# A minibinder against a Parabacteroides DUF6057 family protein

The target was a DUF6057 family protein from Parabacteroides, or possibly one domain of it.

Target sequence: MEENPLNKAALDYTIGTLLLSKDLPAIKTFVERFSGTEVLPALPEPLQQAVISYAEHDPEYCRKYGVTDKVLSEFSIFKQRVLGLRHARQNVATGIADYQPTFWYYLILSK

Starting binder: MSKKSKFYKKNEKFMKYLEKFFGPEPVEAFAEGMDEALEKDGESIKEFPNKVLNKFFGIPKKKQ

Modelled complex:
């Protein structure tokens, strides 16, 4: 009832396109409109990572829109590692290569 | 094969991560769409990462 295959395919295409285009303002509008509804009852993990990216350190906002404490904690670790690498003047891409399967790495380092 | 997309190969670990949530067919379609968009208009895709880097992590904006 919540979704049929055509509606899910359109939703997935919209989410995937927004993530790959890195369109954070559009992601924000999309999440604020649809999060918690029958269309989007839960955020897939890559979308949670995007919410953190545009929320600029607002964890209460992130929790409101469905970001889990696990993802918030992972972001804190990721951020501290990036800042530490920059402070030490070390290569960020190499130092966070283990984050390649995240939206955060894609956002910062993909072209 | 669909997994030969230039964009997919360039971002392979992220693409495989997305497949866990969307399945392989939609992700390859996304990647092929990105190949086409980058060949046609890469401007908007490239400028957004620099704004995020500068604002979110304090990295200098003048990469652009």
């Amino acid at each position: 009832m919540e979704e049929n295959p055509l509606n899910k395919a359109a939703l997935d295409y919209t989410i995937g396109t927004l993530l790959l285009s890195k369109d954070l303002p559009a992601i924000k509008t999309f999440v604020e409109r649809f999060s918690g509804t029958e269309v989007l009852p839960a955020l897939p993990e890559p979308l949670q990572q995007a919410v953190i990216s545009y929320a600029e350190h607002d964890p209460e906002y992130c929790r409101k829109y469905g970001v889990t404490d696990k993802v918030l904690s992972e972001f804190s670790i990721f951020k501290q590692r990036v800042l530490g690498l920059r402070h030490a003047r070390q290569n960020v891409a190499t130092g966070i290569a283990d984050y390649q399967p995240t939206f955060w790495y894609y956002l910062i380092l993909s072209k | 094969m669909s997994k030969k997309s230039k964009f997919y190969k360039k971002n392979e670990k992220f693409m495989k991560y997305l497949e866990k949530f969307f399945g392989p067919e939609p992700v390859e379609a996304f990647a092929e769409g990105m190949d086409e968009a980058l060949e046609k208009d890469g401007e908007s895709i490239k400028e957004f990462p620099n704004k995020v880097l500068n604002k979110f992590f304090g990295i200098p904006k003048k990469k652009q």

Every structure and binding outcome described here was predicted by computation, and none was measured.

## Helices 2, 3 and 4 of the binder

Round 1 changed K to H at position 13 and P to A at position 49. My read on the pair was a probable gain in predicted affinity, and it became the baseline. In helix 2, H13 kept the lysine's contact with target Q100 and added a hydrogen bond. In helix 4, P49 had grazed target K22 and L107, whereas A49 sat against T17 and L18. That helix had moved, taking binder V52 from target L107 to Y13, T14 and T17. Removing a proline may have steadied it, though neither change was tested alone.

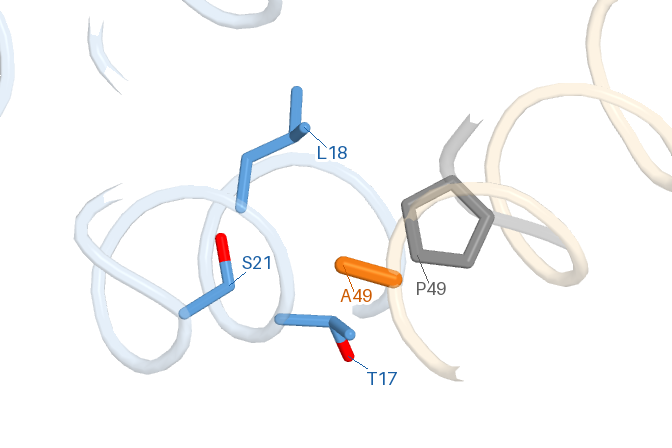
P to A at position 49 near target T17, L18 and S21, with the old binder laid onto the new pose; the old side chain is gray, the new one orange and the target's residues blue. These views use one predicted model apiece and draw its polar contacts as dashes; the text follows the consensus of the predictions, so the two can differ.

Round 2 tried M to I at position 15 and V to I at position 52. Should the binder carry both, its affinity was predicted to fall, so the baseline stood. M15 had rested on target L20, which the isoleucine only brushed. I52 met the same target Y13, T14 and T17 as the valine. Its extra carbon may have crowded that spot, but the contacts did not settle which change was responsible.

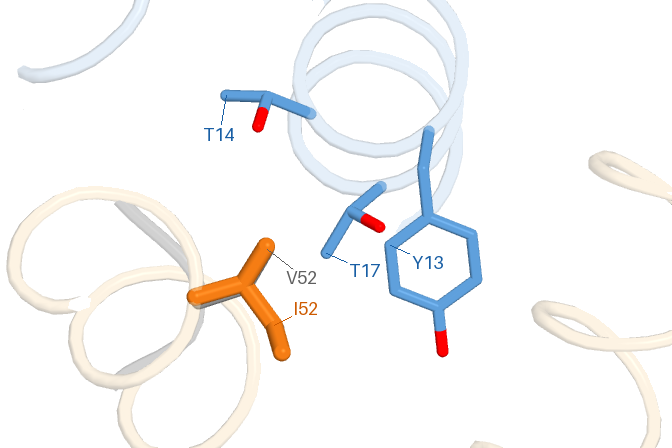
V to I at position 52, beside target Y13, T14 and T17.

In round 3, with A to V at position 31, the binder's modelled hold was essentially unchanged, and the alanine stayed. This helix 3 residue had made no consistent contact, and valine only skimmed target L20, apparently too lightly to matter.

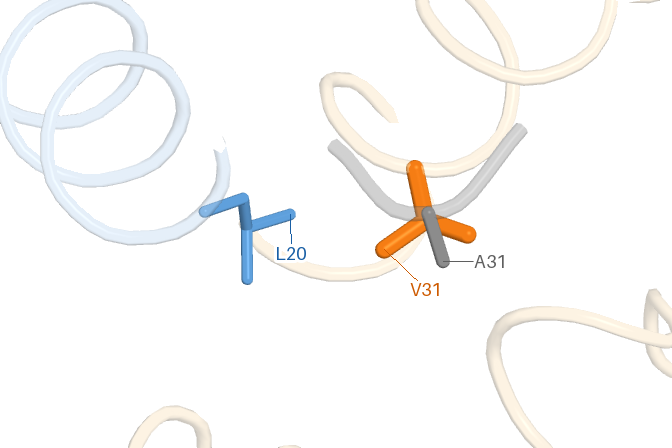
A to V at position 31, near target L20.

Round 4 combined H to W at position 13 with F to R at position 21. The model suggested that this left affinity far lower than before, and both were dropped. H13 had hydrogen-bonded to target Q100 and F21 had lain against target E45 and P46, but the variant could not be placed reliably. A bulky indole or a new charge might each have disturbed helix 2, and there were no contacts to decide between them.

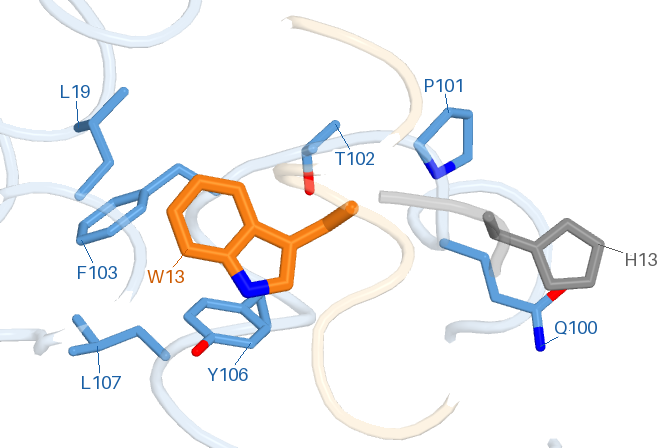
H to W at position 13, with the variant laid onto the earlier pose near target Q100, P101, T102 and F103.

Round 5 brought F to I at position 30, I to V at position 45 and N to R at position 50. Assuming the binder acquired all three, the complex was predicted to be more stable, and they entered the baseline. Binder F30 had spanned target D12, Y13, G16 and L20, while the smaller I30 settled against Y13, G16 and T17. V45 touched target S21 as the isoleucine had. N50 had lacked a steady partner, but R50 formed a salt bridge with target D23. That charge pair was an attractive explanation, although the repacking in helix 3 could also have contributed.

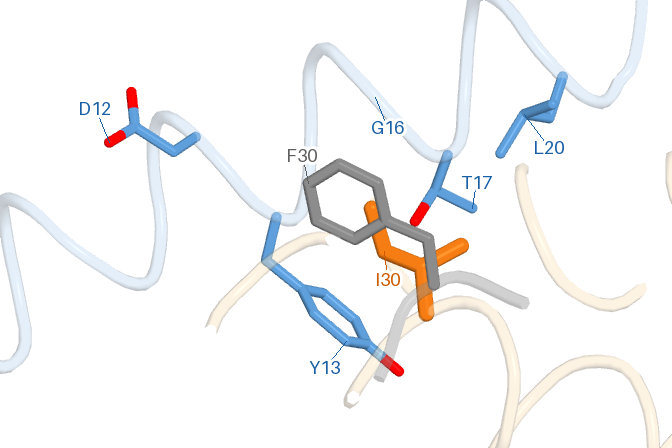
F to I at position 30, among target D12, Y13, G16, T17 and L20.

## The loop before helix 2 and the far end of helix 4

Round 6 changed N to H at position 11. I read the prediction as probably no real difference in affinity, and the baseline kept N11. Both side chains leaned on target Y106, so the imidazole ring seemed to offer this loop position nothing the amide lacked.

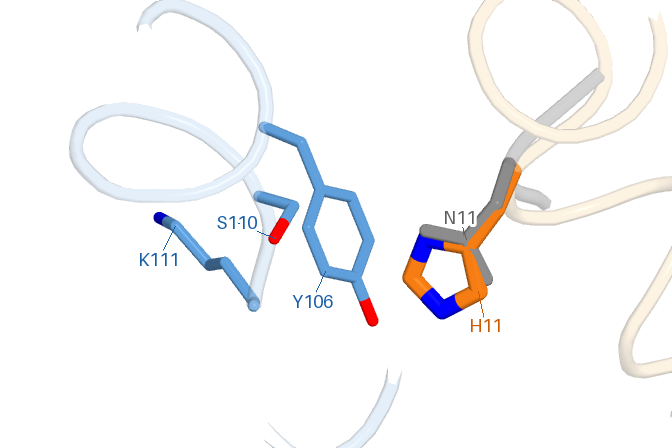
N to H at position 11, near target Y106, S110 and K111.

Round 7 changed F to M at position 57. With methionine there, computed affinity rose, and the change was carried forward. F57 had contacted target L11, T14, F30 and F34, whereas M57 lay against R33 and F34. The binder's neighboring F56 left target Y13 and took over L11, T14 and F30. My inference was that the adjacent rings had competed for one largely hydrophobic patch, and a flexible methionine let F56 occupy it.

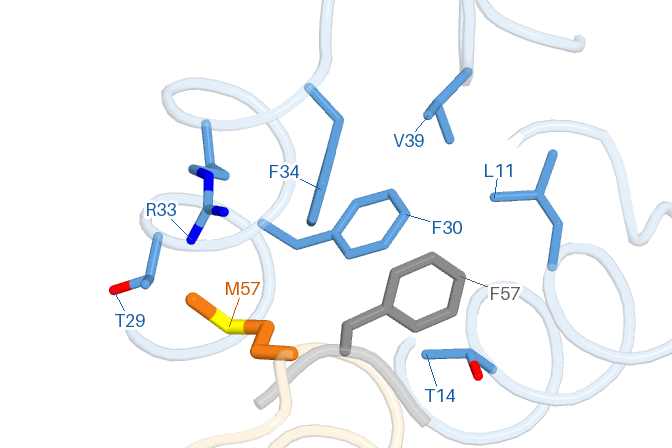
F to M at position 57, with target L11, T14, F30, R33 and F34.

## The surface around target Y13, T17 and L20

Round 8 introduced F to Y at position 22, P to I at position 26 and V to I at position 45. With these, the predicted grip stayed about the same, and none was kept. Y22 retained the phenylalanine's contacts with target D12 and I15 but lost P44. I26 reached target A9 and Y13 as well as the proline's partner D12, and position 45 still met target S21. Small gains and losses may have cancelled.

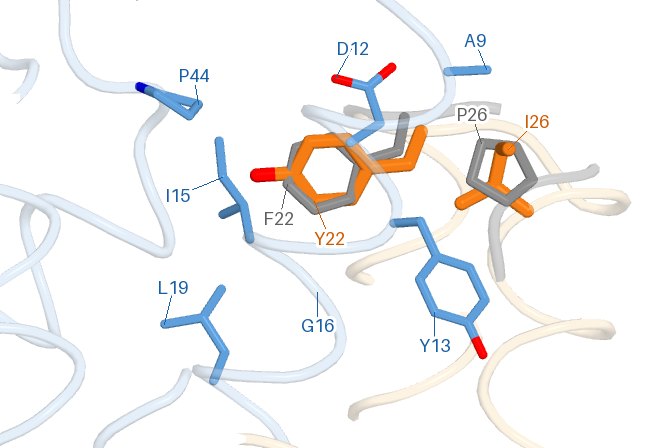
F to Y at position 22 and P to I at position 26, near target A9, D12, Y13, I15 and P44.

Round 9 paired F to L at position 7 with A to L at position 49. The model put affinity about where it had been, so the baseline held. In helix 1, F7 had rested on target L20, while L7 only grazed Y106. L49 extended the alanine's contact with target T17 to L18 and D23. There was evidently room for leucine at 49, but any benefit may have been offset at position 7.

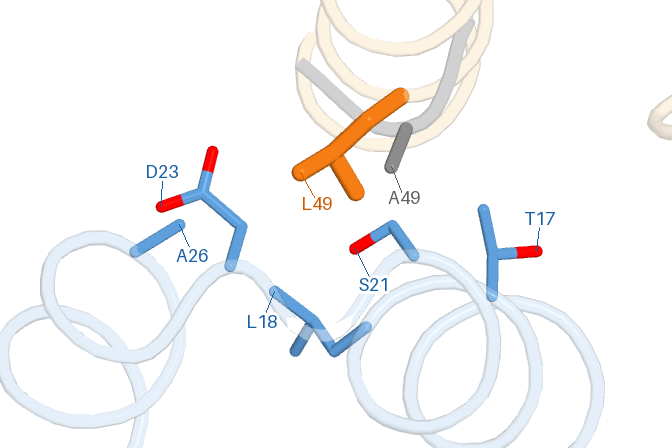
A to L at position 49, beside target T17, L18, S21 and D23.

Round 10 made M to S at position 15 and D to L at position 41. Given both, the complex was expected to be more stable, and this became the baseline. Serine gave up most of the methionine's contact with target L20, and position 41 in helix 3 had no steady contact before or after. However, binder I30 and M34 now reached target L20, and M34 also met S21. The small serine may have made room for helix 3, or L41 may have acted through the binder's own fold.

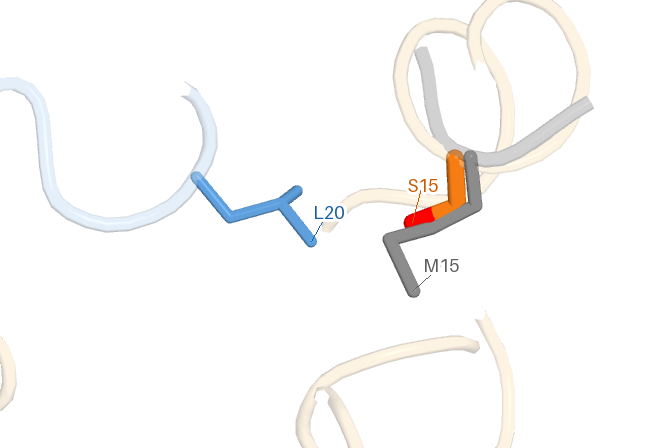
M to S at position 15, near target L20.

## Helix 2 and the binder's ends

Round 11 tried Y to I at position 17 and K to Y at position 62. My read was a large loss of predicted affinity, and the baseline stayed. Y17 had hydrogen-bonded to target E45 and Q49 while nestling against P46, P101 and T102. Isoleucine, shorter and without a hydroxyl, kept only P101. In the binder's tail, Y62 found target E3 and E38 where lysine had made no steady contact. Losing Y17 was the likelier cause, though it was not isolated.

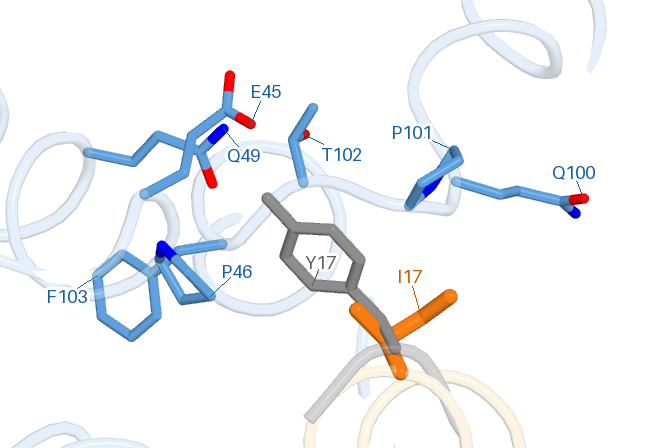
Y to I at position 17, among target E45, P46, Q49, P101 and T102.

Round 12 combined M to Q at position 1 with N to H at position 11. For a binder carrying these, affinity was predicted to hold steady, and neither was adopted. Position 1 remained uninvolved, and H11 met target Y106 just as asparagine had. A hydrogen bond from binder K10 to the backbone of target K111 appeared without evident benefit.

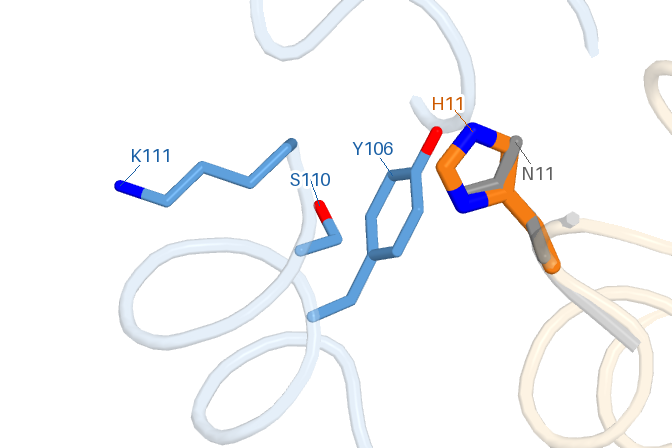
N to H at position 11, with target Y106, S110 and K111.

Round 13 paired N to H at position 11 with K to I at position 61. The modelled hold was again unchanged, as was the baseline. Histidine preserved the contact with target Y106, and neither residue at tail position 61 engaged the target consistently, so the interface had little reason to respond.

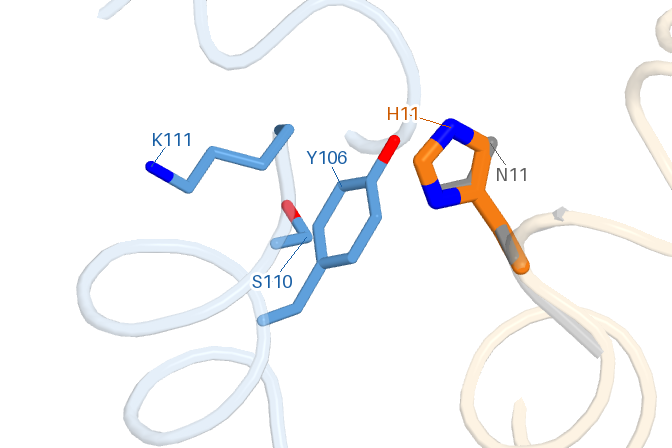
N to H at position 11, shown against target Y106, S110 and K111.

## The aromatic side chains of helices 2 and 4 and their neighbors

Round 14 changed F to S at position 21 and E to Y at position 36. The model suggested that affinity remained where it was, and the pair was set aside. F21 had covered target E45 and P46, whereas serine only brushed P44 and P46. Position 36 in helix 3 found no steady partner either way. Despite its contacts, the ring at 21 appeared dispensable.

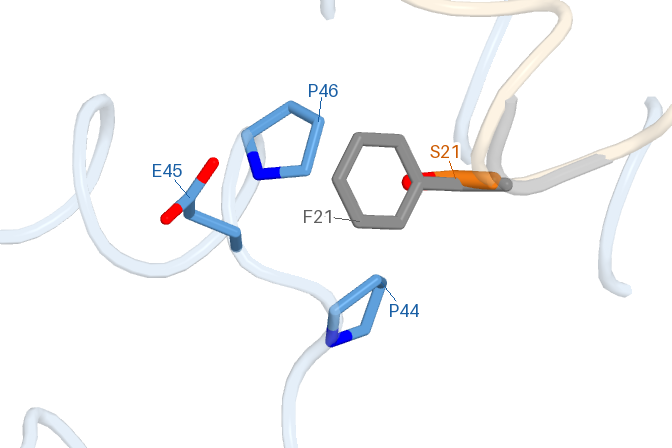
F to S at position 21, beside target P44, E45 and P46.

Round 15 combined F to S at position 21, F to E at position 56 and K to P at position 62. Assuming all three, the predicted complex was far less stable, and none was retained. F56 had lain among target A10, L11, T14, F30 and F34, but glutamate merely skimmed A10 and T14. Binder L53 also lost target A26. S21 still touched target P46, and position 62 remained free. Since serine at 21 had been tolerated, I suspected the carboxylate facing a greasy patch, without being able to exclude the proline.

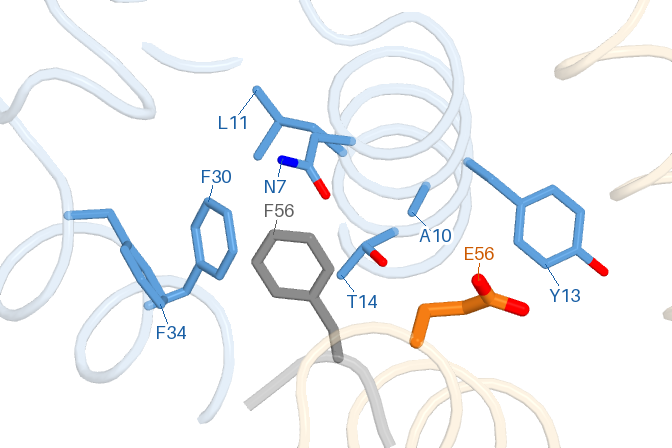
F to E at position 56, near target A10, L11, T14, F30 and F34.

Round 16 tried F to V at position 21 and V to T at position 52. I took the prediction to mean no real difference in affinity, and the baseline stood. V21 kept target P46 while giving up E45. T52, close to valine in shape, preserved the contacts with target Y13, T14 and T17, suggesting that size mattered more there than strict hydrophobicity.

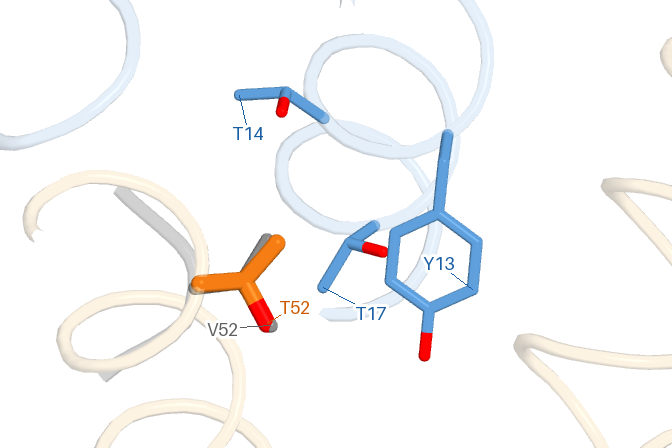
V to T at position 52, against target Y13, T14 and T17.

Round 17 changed F to N at position 14. With that change alone, predicted affinity fell sharply, and the phenylalanine stayed. F14 had sat among target L19, L20, T102, F103 and Y106, and without it no trustworthy binding arrangement emerged. A small polar amide presumably could not replace a ring bridging these mostly hydrophobic residues.

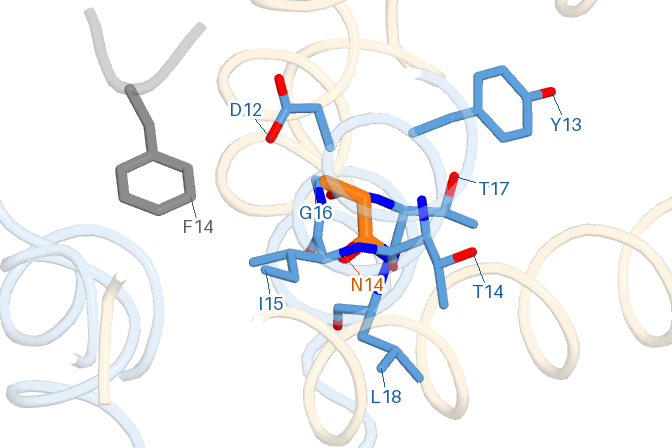
F to N at position 14, with the variant laid onto the earlier pose and target D12 through L18 drawn.

## What the target wants from a binder

The best design was the baseline from round 10, carrying H13, S15, I30, L41, V45, A49, R50 and M57. It had a confidently modelled interface and was predicted to bind far better than the starting design.

Final binder: MSKKSKFYKKNEHFSKYLEKFFGPEPVEAIAEGMDEALEKLGESVKEFARKVLNKFMGIPKKKQ

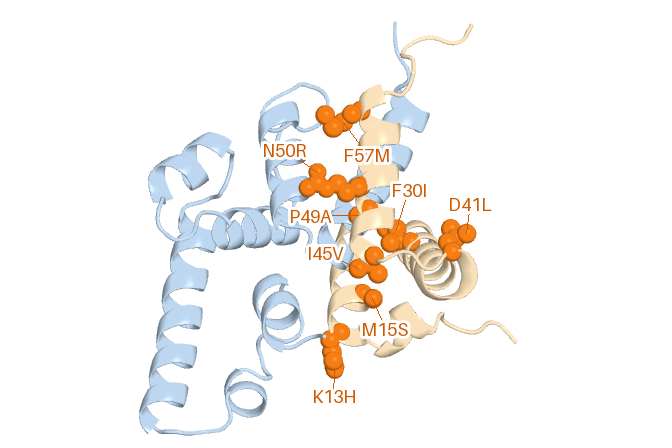
The whole final complex, with the target pale blue, the binder pale orange and the side chains that differ from the start as orange spheres.

In binder helix 2, the predictions favored a large hydrophobic ring at 14, facing target L19, L20, F103 and Y106, and a tyrosine at 17 that could hydrogen-bond to target E45 and Q49. In helix 4, they favored phenylalanine at 56 against target L11, F30 and F34, with a flexible methionine beside it at 57. The evidence was cleanest for positions 14 and 57, which were changed alone.

Support from combined changes extended to binder H13 by target Q100, a small serine at 15, isoleucine at 30 over target G16, alanine in place of proline at 49, and arginine at 50 opposite target D23. A valine-sized side chain suited position 52. Binder positions 11 and 31 tolerated the substitutions tried, and 21 accepted small residues.

The predictions argued against polar or charged replacements for binder F14 and F56, and against removing Y17. They also disfavored W13 together with R21, and I15 together with I52. Above all, they favored keeping the binder's aromatic anchors and giving them neighbors that left them room to settle.